# Side-chain swaps in a minibinder against an ArsR family transcriptional regulator

The starting design was a 64-residue minibinder whose three helices lay against a mostly helical surface of its target, an ArsR family transcriptional regulator.

Target sequence: MRSAGTAMDSIDDLRALRIARALGDPTRFVIYRHIIDAGEMRCGDVGVDTPVQASTVSHHLRVLSEAGLIGSRREGQGVYYRVISASLGGYLRFMRNLERKGRLHASSPV

Starting binder sequence: MDDEDEITIEEAERILRTFAELAKKNPGEYNDFFFGVSAYLYLLYKRNGDDEAAEEVAELVRAQ

The two are predicted to dock like this:
Amino acid sequence: MRSAGTAMDSIDDLRALRIARALGDPTRFVIYRHIIDAGEMRCGDVGVDTPVQASTVSHHLRVLSEAGLIGSRREGQGVYYRVISASLGGYLRFMRNLERKGRLHASSPV
Amino acid sequence: MDDEDEITIEEAERILRTFAELAKKNPGEYNDFFFGVSAYLYLLYKRNGDDEAAEEVAELVRAQ
């Protein structure tokens, strides 16, 4: 009998995989760090003075937002982004569990 | 409350070492997870005002 979670382990696993894919792109990592450095950043300032091509910024922001890594608020006609730190906390707990499983496999190389 | 279950800087550093080792042994397989842990550490150091440690993490990411 196969594990009940073979195709999908949990909702937390799906979120962790989404986060991994969103941050596993060097361009998105640059954008994410840019927002961290500013604390909060107006949409039009995202990626300015970085190697990121301006025409791609909206796509990257959407990917980060869909992964739950950034949130937005509106003030007047402006949209502002900031990092959602709680999402990373859940991700790191998933990573800790993955690290422990890796140790078990390493101790049984066959 | 998320703060009650928060991973400490020391735990995050240990996890980073583990996945950096895994990424080195298995090029291309663990990089996504390495970047995620690196982002967490970068955020924590910046929030603590430790810009030097944050930059060290950024340098490590650039070297991968």
């Amino acid at each position: 009998m196969r594990s009940a979670g073979t195709a999908m382990d949990s909702i937390d696993d799906l979120r962790a995989l989404r986060i991994a894919r969103a941050l596993g792109d060097p361009t998105r990592f640059v954008i994410y760090r840019h927002i961290i450095d500013a604390g909060e950043m107006r949409c039009g300032d995202v990626g300015v003075d970085t190697p990121v091509q301006a025409s791609t910024v909206s796509h990257h922001l959407r990917v980060l937002s869909e992964a739950g890594l950034i949130g937005s608020r509106r003030e007047g006609q402006g949209v502002y982004y900031r990092v959602i730190s709680a999402s990373l906390g859940g991700y790191l707990r998933f990573m800790r569990n993955l690290e422990r499983k890796g140790r078990l496999h390493a101790s049984s190389p066959v | 409350m998320d703060d009650e279950d928060e991973i400490t800087i020391e735990e995050a550093e240990r996890i980073l070492r583990t996945f950096a080792e895994l990424a080195k042994k298995n090029p291309g397989e663990y990089n996504d997870f390495f970047f995620g842990v690196s982002a967490y550490l970068y955020l924590l150091y910046k929030r603590n005002g430790d810009d030097e440690a944050a930059e060290e993490v950024a340098e490590l990411v650039r070297a991968q």

Binder helix 2 made much of the interface, setting F33, F35 and Y40 against a largely nonpolar surface that included target A20, L23, L88, Y91, L92 and M95. Helix 1 and the loop before it ran along target residues 92 to 103, forming salt bridges with R96 and E99, while helix 3 met target F29 and R33. Every structure and binding outcome here was predicted, with nothing measured by experiment. Each round was built on the running best, initially the starting design, and compared with it.

Round 1. The binder swap A39M left the ranking about the same and was not kept. In helix 2, alanine had touched target Y32, and methionine also reached F29 and I36. The longer side chain evidently fitted, but its wider contact brought no clear advantage.

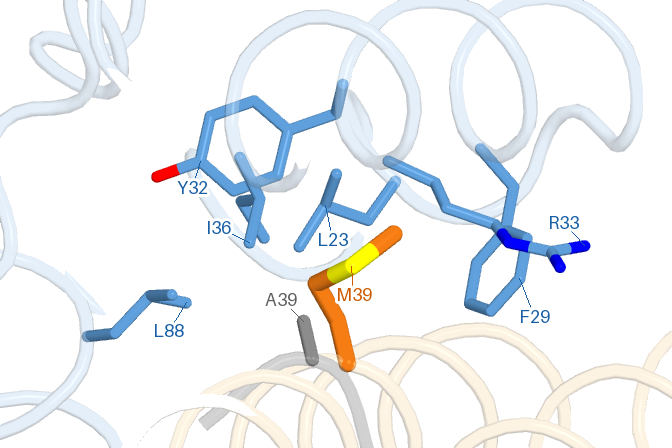
Binder A39M near target F29, Y32 and I36, with the old side chain in gray, the new one in orange and target residues in blue. Dashes in these pictures mark polar contacts in a single prediction; the description keeps to bonds found in a majority of the models.

Round 2. E6D made little difference to predicted affinity. The loop glutamate had no lasting contact with the target, whereas aspartate formed a salt bridge with target R93 and a backbone hydrogen bond to R96. Such polar pairings compete with water, which may have limited their value. E6 stayed.

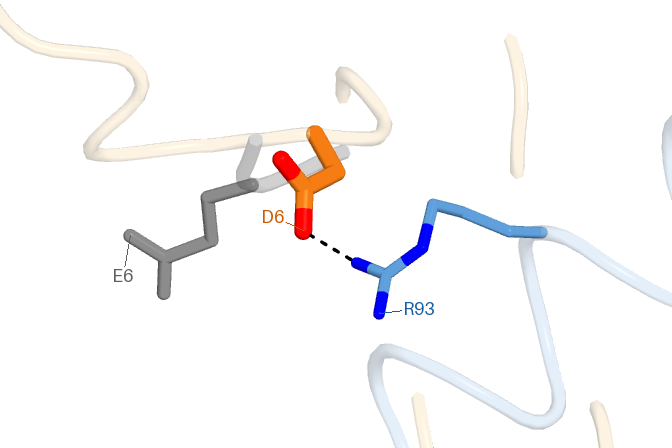
Binder E6D beside target R93.

Round 3. With G36A, the design performed about equally in silico. Glycine in helix 2 had only grazed target L23, L88, Y91 and L92; alanine settled against L23 and Y91, and binder R14 no longer lay near the like charge of target R103. Neither change yielded a clear gain, so glycine remained.

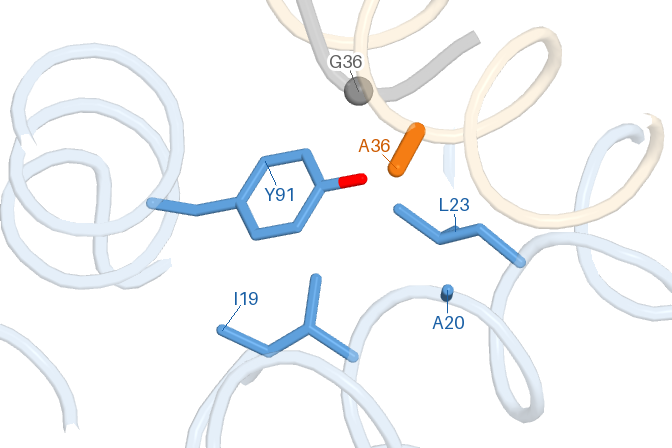
Binder G36A among target I19, A20, L23 and Y91.

Round 4. G36R was predicted to impair binding and was discarded. The model could not place this variant on the target with confidence, leaving its contacts uncertain. A long, charged side chain probably suited neither the space nor the nonpolar surroundings that had accommodated glycine and alanine.

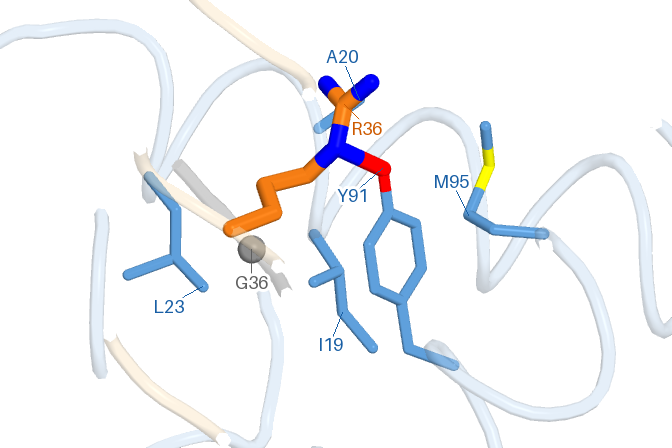
Binder G36R with target I19, A20, L23, Y91 and M95.

Round 5. D5E ranked level with the running best and was set aside. The loop aspartate had brushed target R93, and glutamate found no consistent partner. The swap preserved the charge and apparently had little contact to lose.

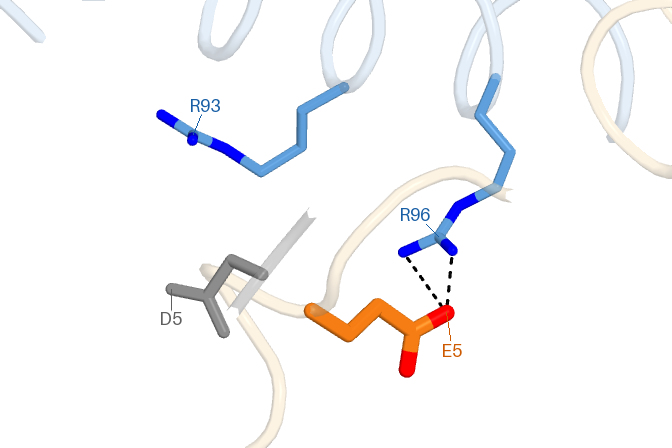
Binder D5E with target R93 and R96.

Round 6. Predicted affinity hardly moved with R62Q. Arginine in helix 3 had placed a positive charge near target R33, while neutral glutamine made no persistent contact. Any repulsion relieved was presumably small, and R62 was retained.

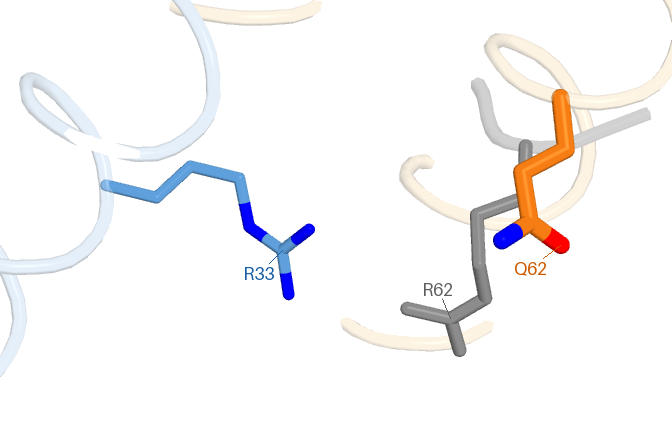
Binder R62Q and target R33.

Round 7. K46R left the design about as likely to bind, by the model, and was not adopted. Arginine preserved the salt bridge from helix 2 to target D37 but gave up lysine's contact with I36. Either positive side chain seemed adequate here.

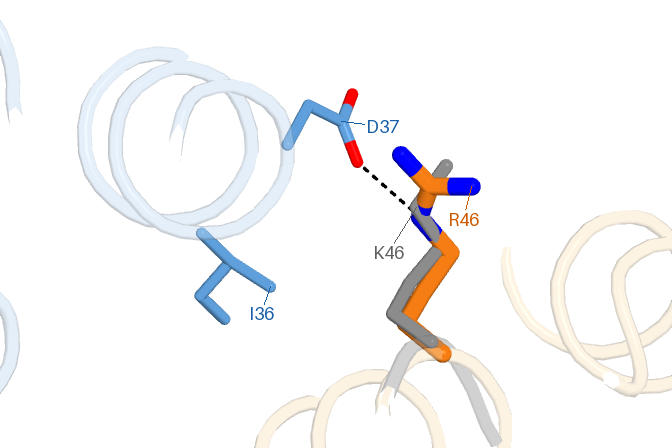
Binder K46R beside target I36 and D37.

Round 8. I7V ranked higher and became the running best. Valine, one carbon smaller, rested on the same target residues as isoleucine: L92, R93 and R96. Binder D5 also gained a backbone hydrogen bond to target R96, and binder I15 reached target M95. The smaller side chain may have let the loop and helix 1 seat more closely.

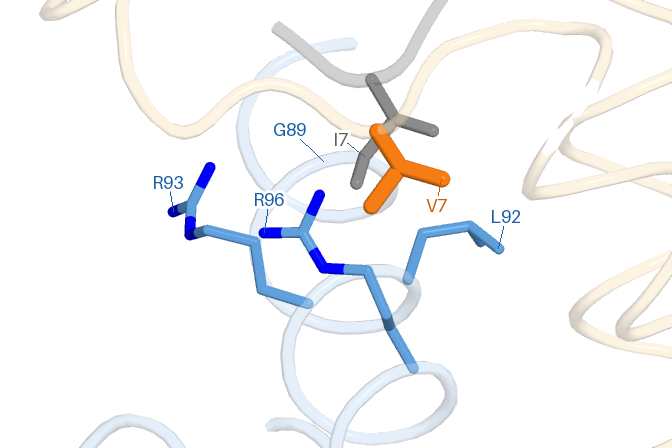
Binder I7V against target G89, L92, R93 and R96.

Round 9. V7F underperformed in silico, so valine stayed. Phenylalanine still met target L92, R93 and R96, but R96 lost its hydrogen bond with binder D5 and its salt bridge with binder E11. Binder I15 shifted from target M95 to L92, and binder T18 gained a hydrogen bond to target E99. The bulky ring probably displaced its neighbors, consistent with a preference for the smallest of the three side chains tried.

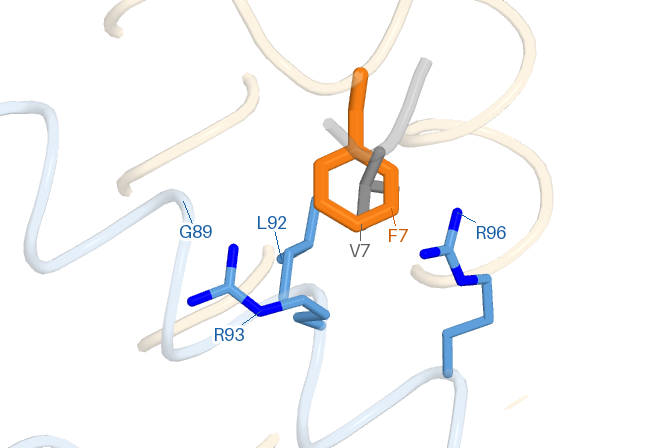
Binder V7F against target G89, L92, R93 and R96.

Round 10. F35H was predicted to improve binding and was carried forward with V7. Histidine in helix 2 maintained phenylalanine's contact with target L23 and G24 and added hydrogen bonds to their backbone. A ring bearing polar nitrogens plausibly suited this spot because it could both cover the surface and pair with main-chain groups.

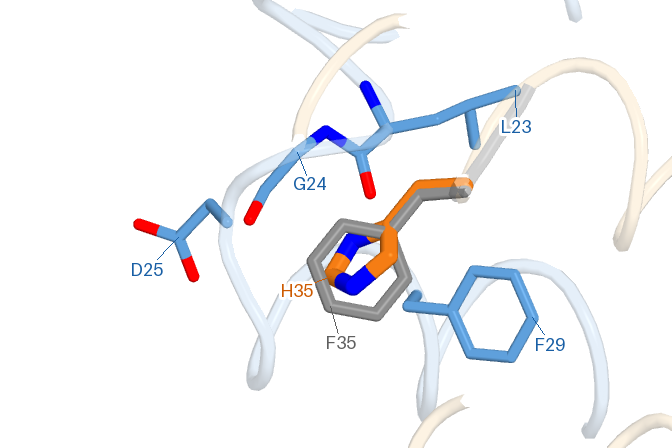
Binder F35H near target L23, G24, D25 and F29.

Round 11. L22F had no appreciable effect on the ranking and was dropped. Neither leucine nor phenylalanine at this helix 1 position engaged the target consistently. A salt bridge appeared between binder D5 and target R93, without evident benefit.

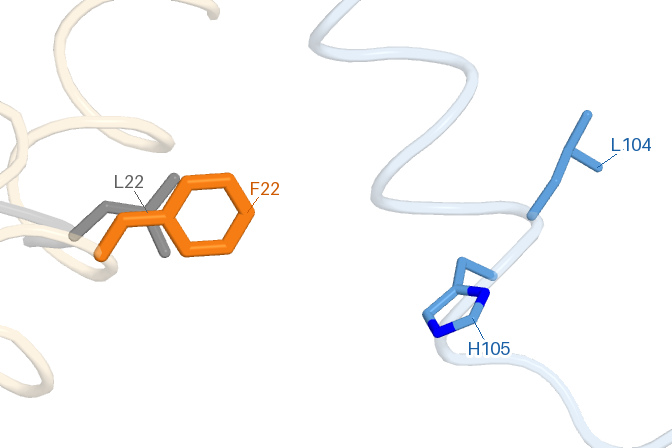
Binder L22F with target L104 and H105.

Round 12. For L22Y, predicted affinity was essentially unchanged. Tyrosine offered a hydroxyl capable of hydrogen bonding but, like leucine, found no stable partner on the target. The swap was not kept.

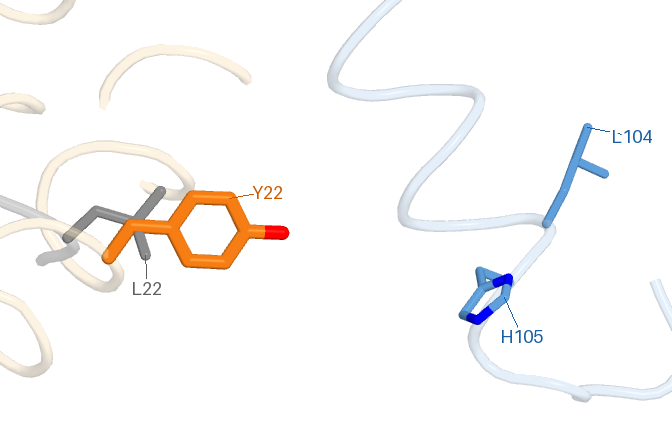
Binder L22Y with target L104 and H105.

Round 13. L22V roughly matched the running best in silico, and leucine remained. Valine made only glancing contact with target L104, where leucine had made nothing lasting. Together with the aromatic swaps, this suggested that position 22 lay at the margin of the interface.

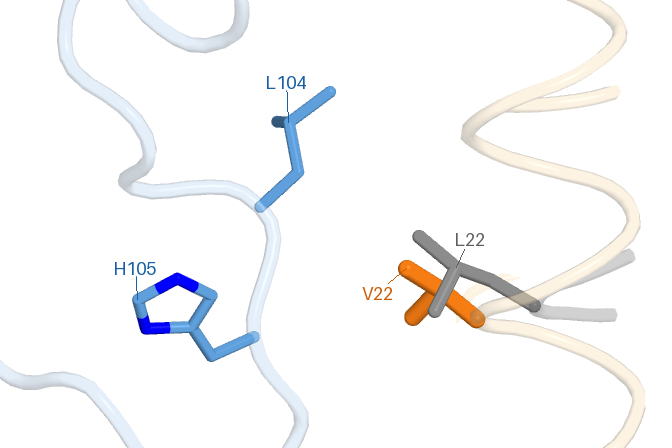
Binder L22V with target L104 and H105.

Round 14. A58L made the design more likely to bind, by the model, and joined the running best. Like alanine, leucine in helix 3 lay against target R33, perhaps covering more of its hydrocarbon stem. Binder F19 gained contact with target L98, and binder R62 no longer sat near R33. Binder H35 lost its hydrogen bonds to the backbone of target L23 and G24, so these were apparently dispensable in the new arrangement.

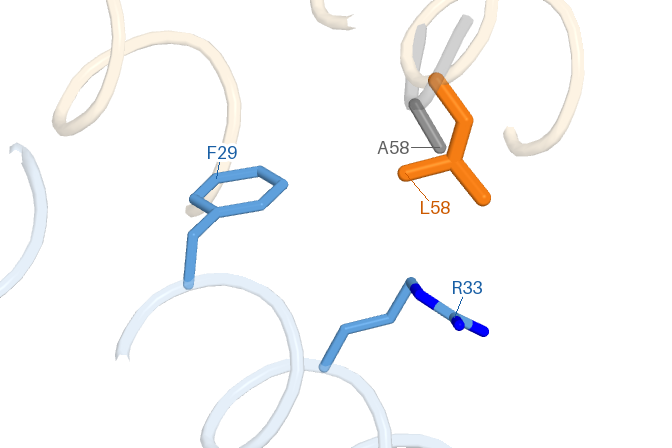
Binder A58L beside target F29 and R33.

Round 15. D5N and F19N together ranked far lower, and both were discarded. Binder N5 still touched target R93 and kept the backbone hydrogen bond to R96, but lacked the salt bridge that aspartate had by then formed with R93. In helix 1, F19 had pressed against target M95 and L98, whereas N19 only skimmed M95 and L104. Binder I15 and T18 also lost contact with target E99, and binder R14 moved away from target R103. Replacing a nonpolar ring with a small amide may have loosened helix 1, although neither swap was tested alone.

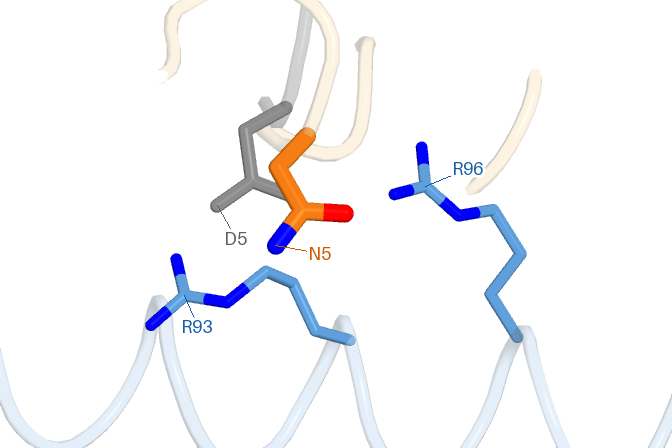
Binder D5N with target R93 and R96.

Round 16. A39M combined with Y40F outperformed the running best in silico, and both were kept. Binder A39 had touched target Y32 and L88; methionine spanned L23, F29, Y32, R33 and I36. Binder Y40 had lain on target L88, G89 and L92, while phenylalanine nestled among I19, L69, S87, L88 and Y91, a mostly nonpolar pocket where a hydroxyl might be costly to bury. Binder F33 traded target Y91 for F94, and binder F19 and L44 gained target E99 and L88, respectively. Binder V37 and S38 left target L92 and F29. A39M alone had been neutral in the starting design, but Y40F was never tried separately, so the gain could have come from it or from the combination.

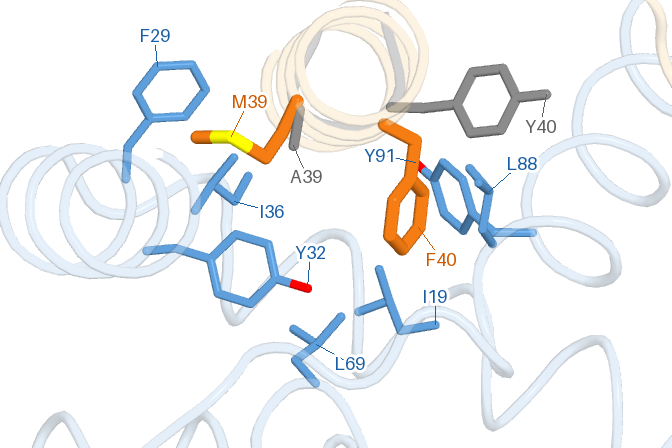
Binder Y40F and A39M among target I19, F29, Y32, I36, L69, L88 and Y91.

The best design overall came from round 16 and carried I7V, F35H, A39M, Y40F and A58L. It ranked far higher than the starting design, and its interface was predicted with confidence.

Final binder sequence: MDDEDEVTIEEAERILRTFAELAKKNPGEYNDFFHGVSMFLYLLYKRNGDDEAAEEVLELVRAQ

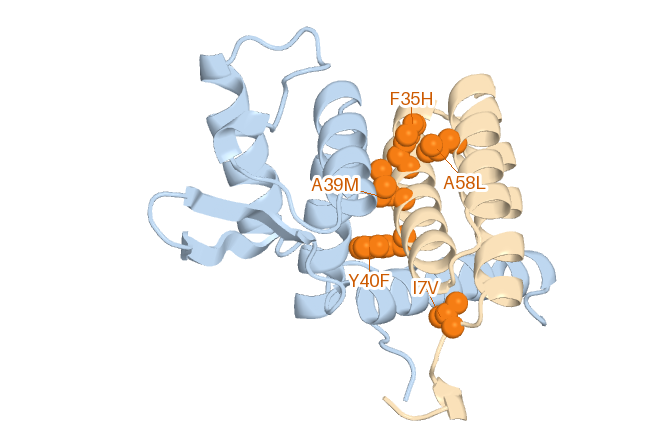
The whole final complex, with the target in pale blue, the binder in pale orange and side chains that differ from the start as orange spheres.

The predictions favored a binder with a nonpolar center on helix 2: F33 against target L17, A20, F94 and M95, and the pairing of a flexible M39 across target F29, Y32 and I36 with an aromatic F40 reaching target I19 and L69. Histidine was preferred to phenylalanine at binder position 35, beside target G24. On the flanks, the model favored a compact valine at binder position 7 and leucine over alanine at 58, while binder F19 supplied a hydrophobic ring against target M95 and L98. Complementary charges lined the rim, with binder D5 and E11 facing target R96, binder R14 facing target E99, and lysine or arginine at binder position 46 facing target D37.

The predictions argued against a bulky ring at binder position 7, against arginine at 36, where glycine or alanine sufficed, and against removing the ring at 19 together with the charge at 5. Conservative swaps of charged residues, removal of the charge at 62 and changes at 22 offered little predicted benefit.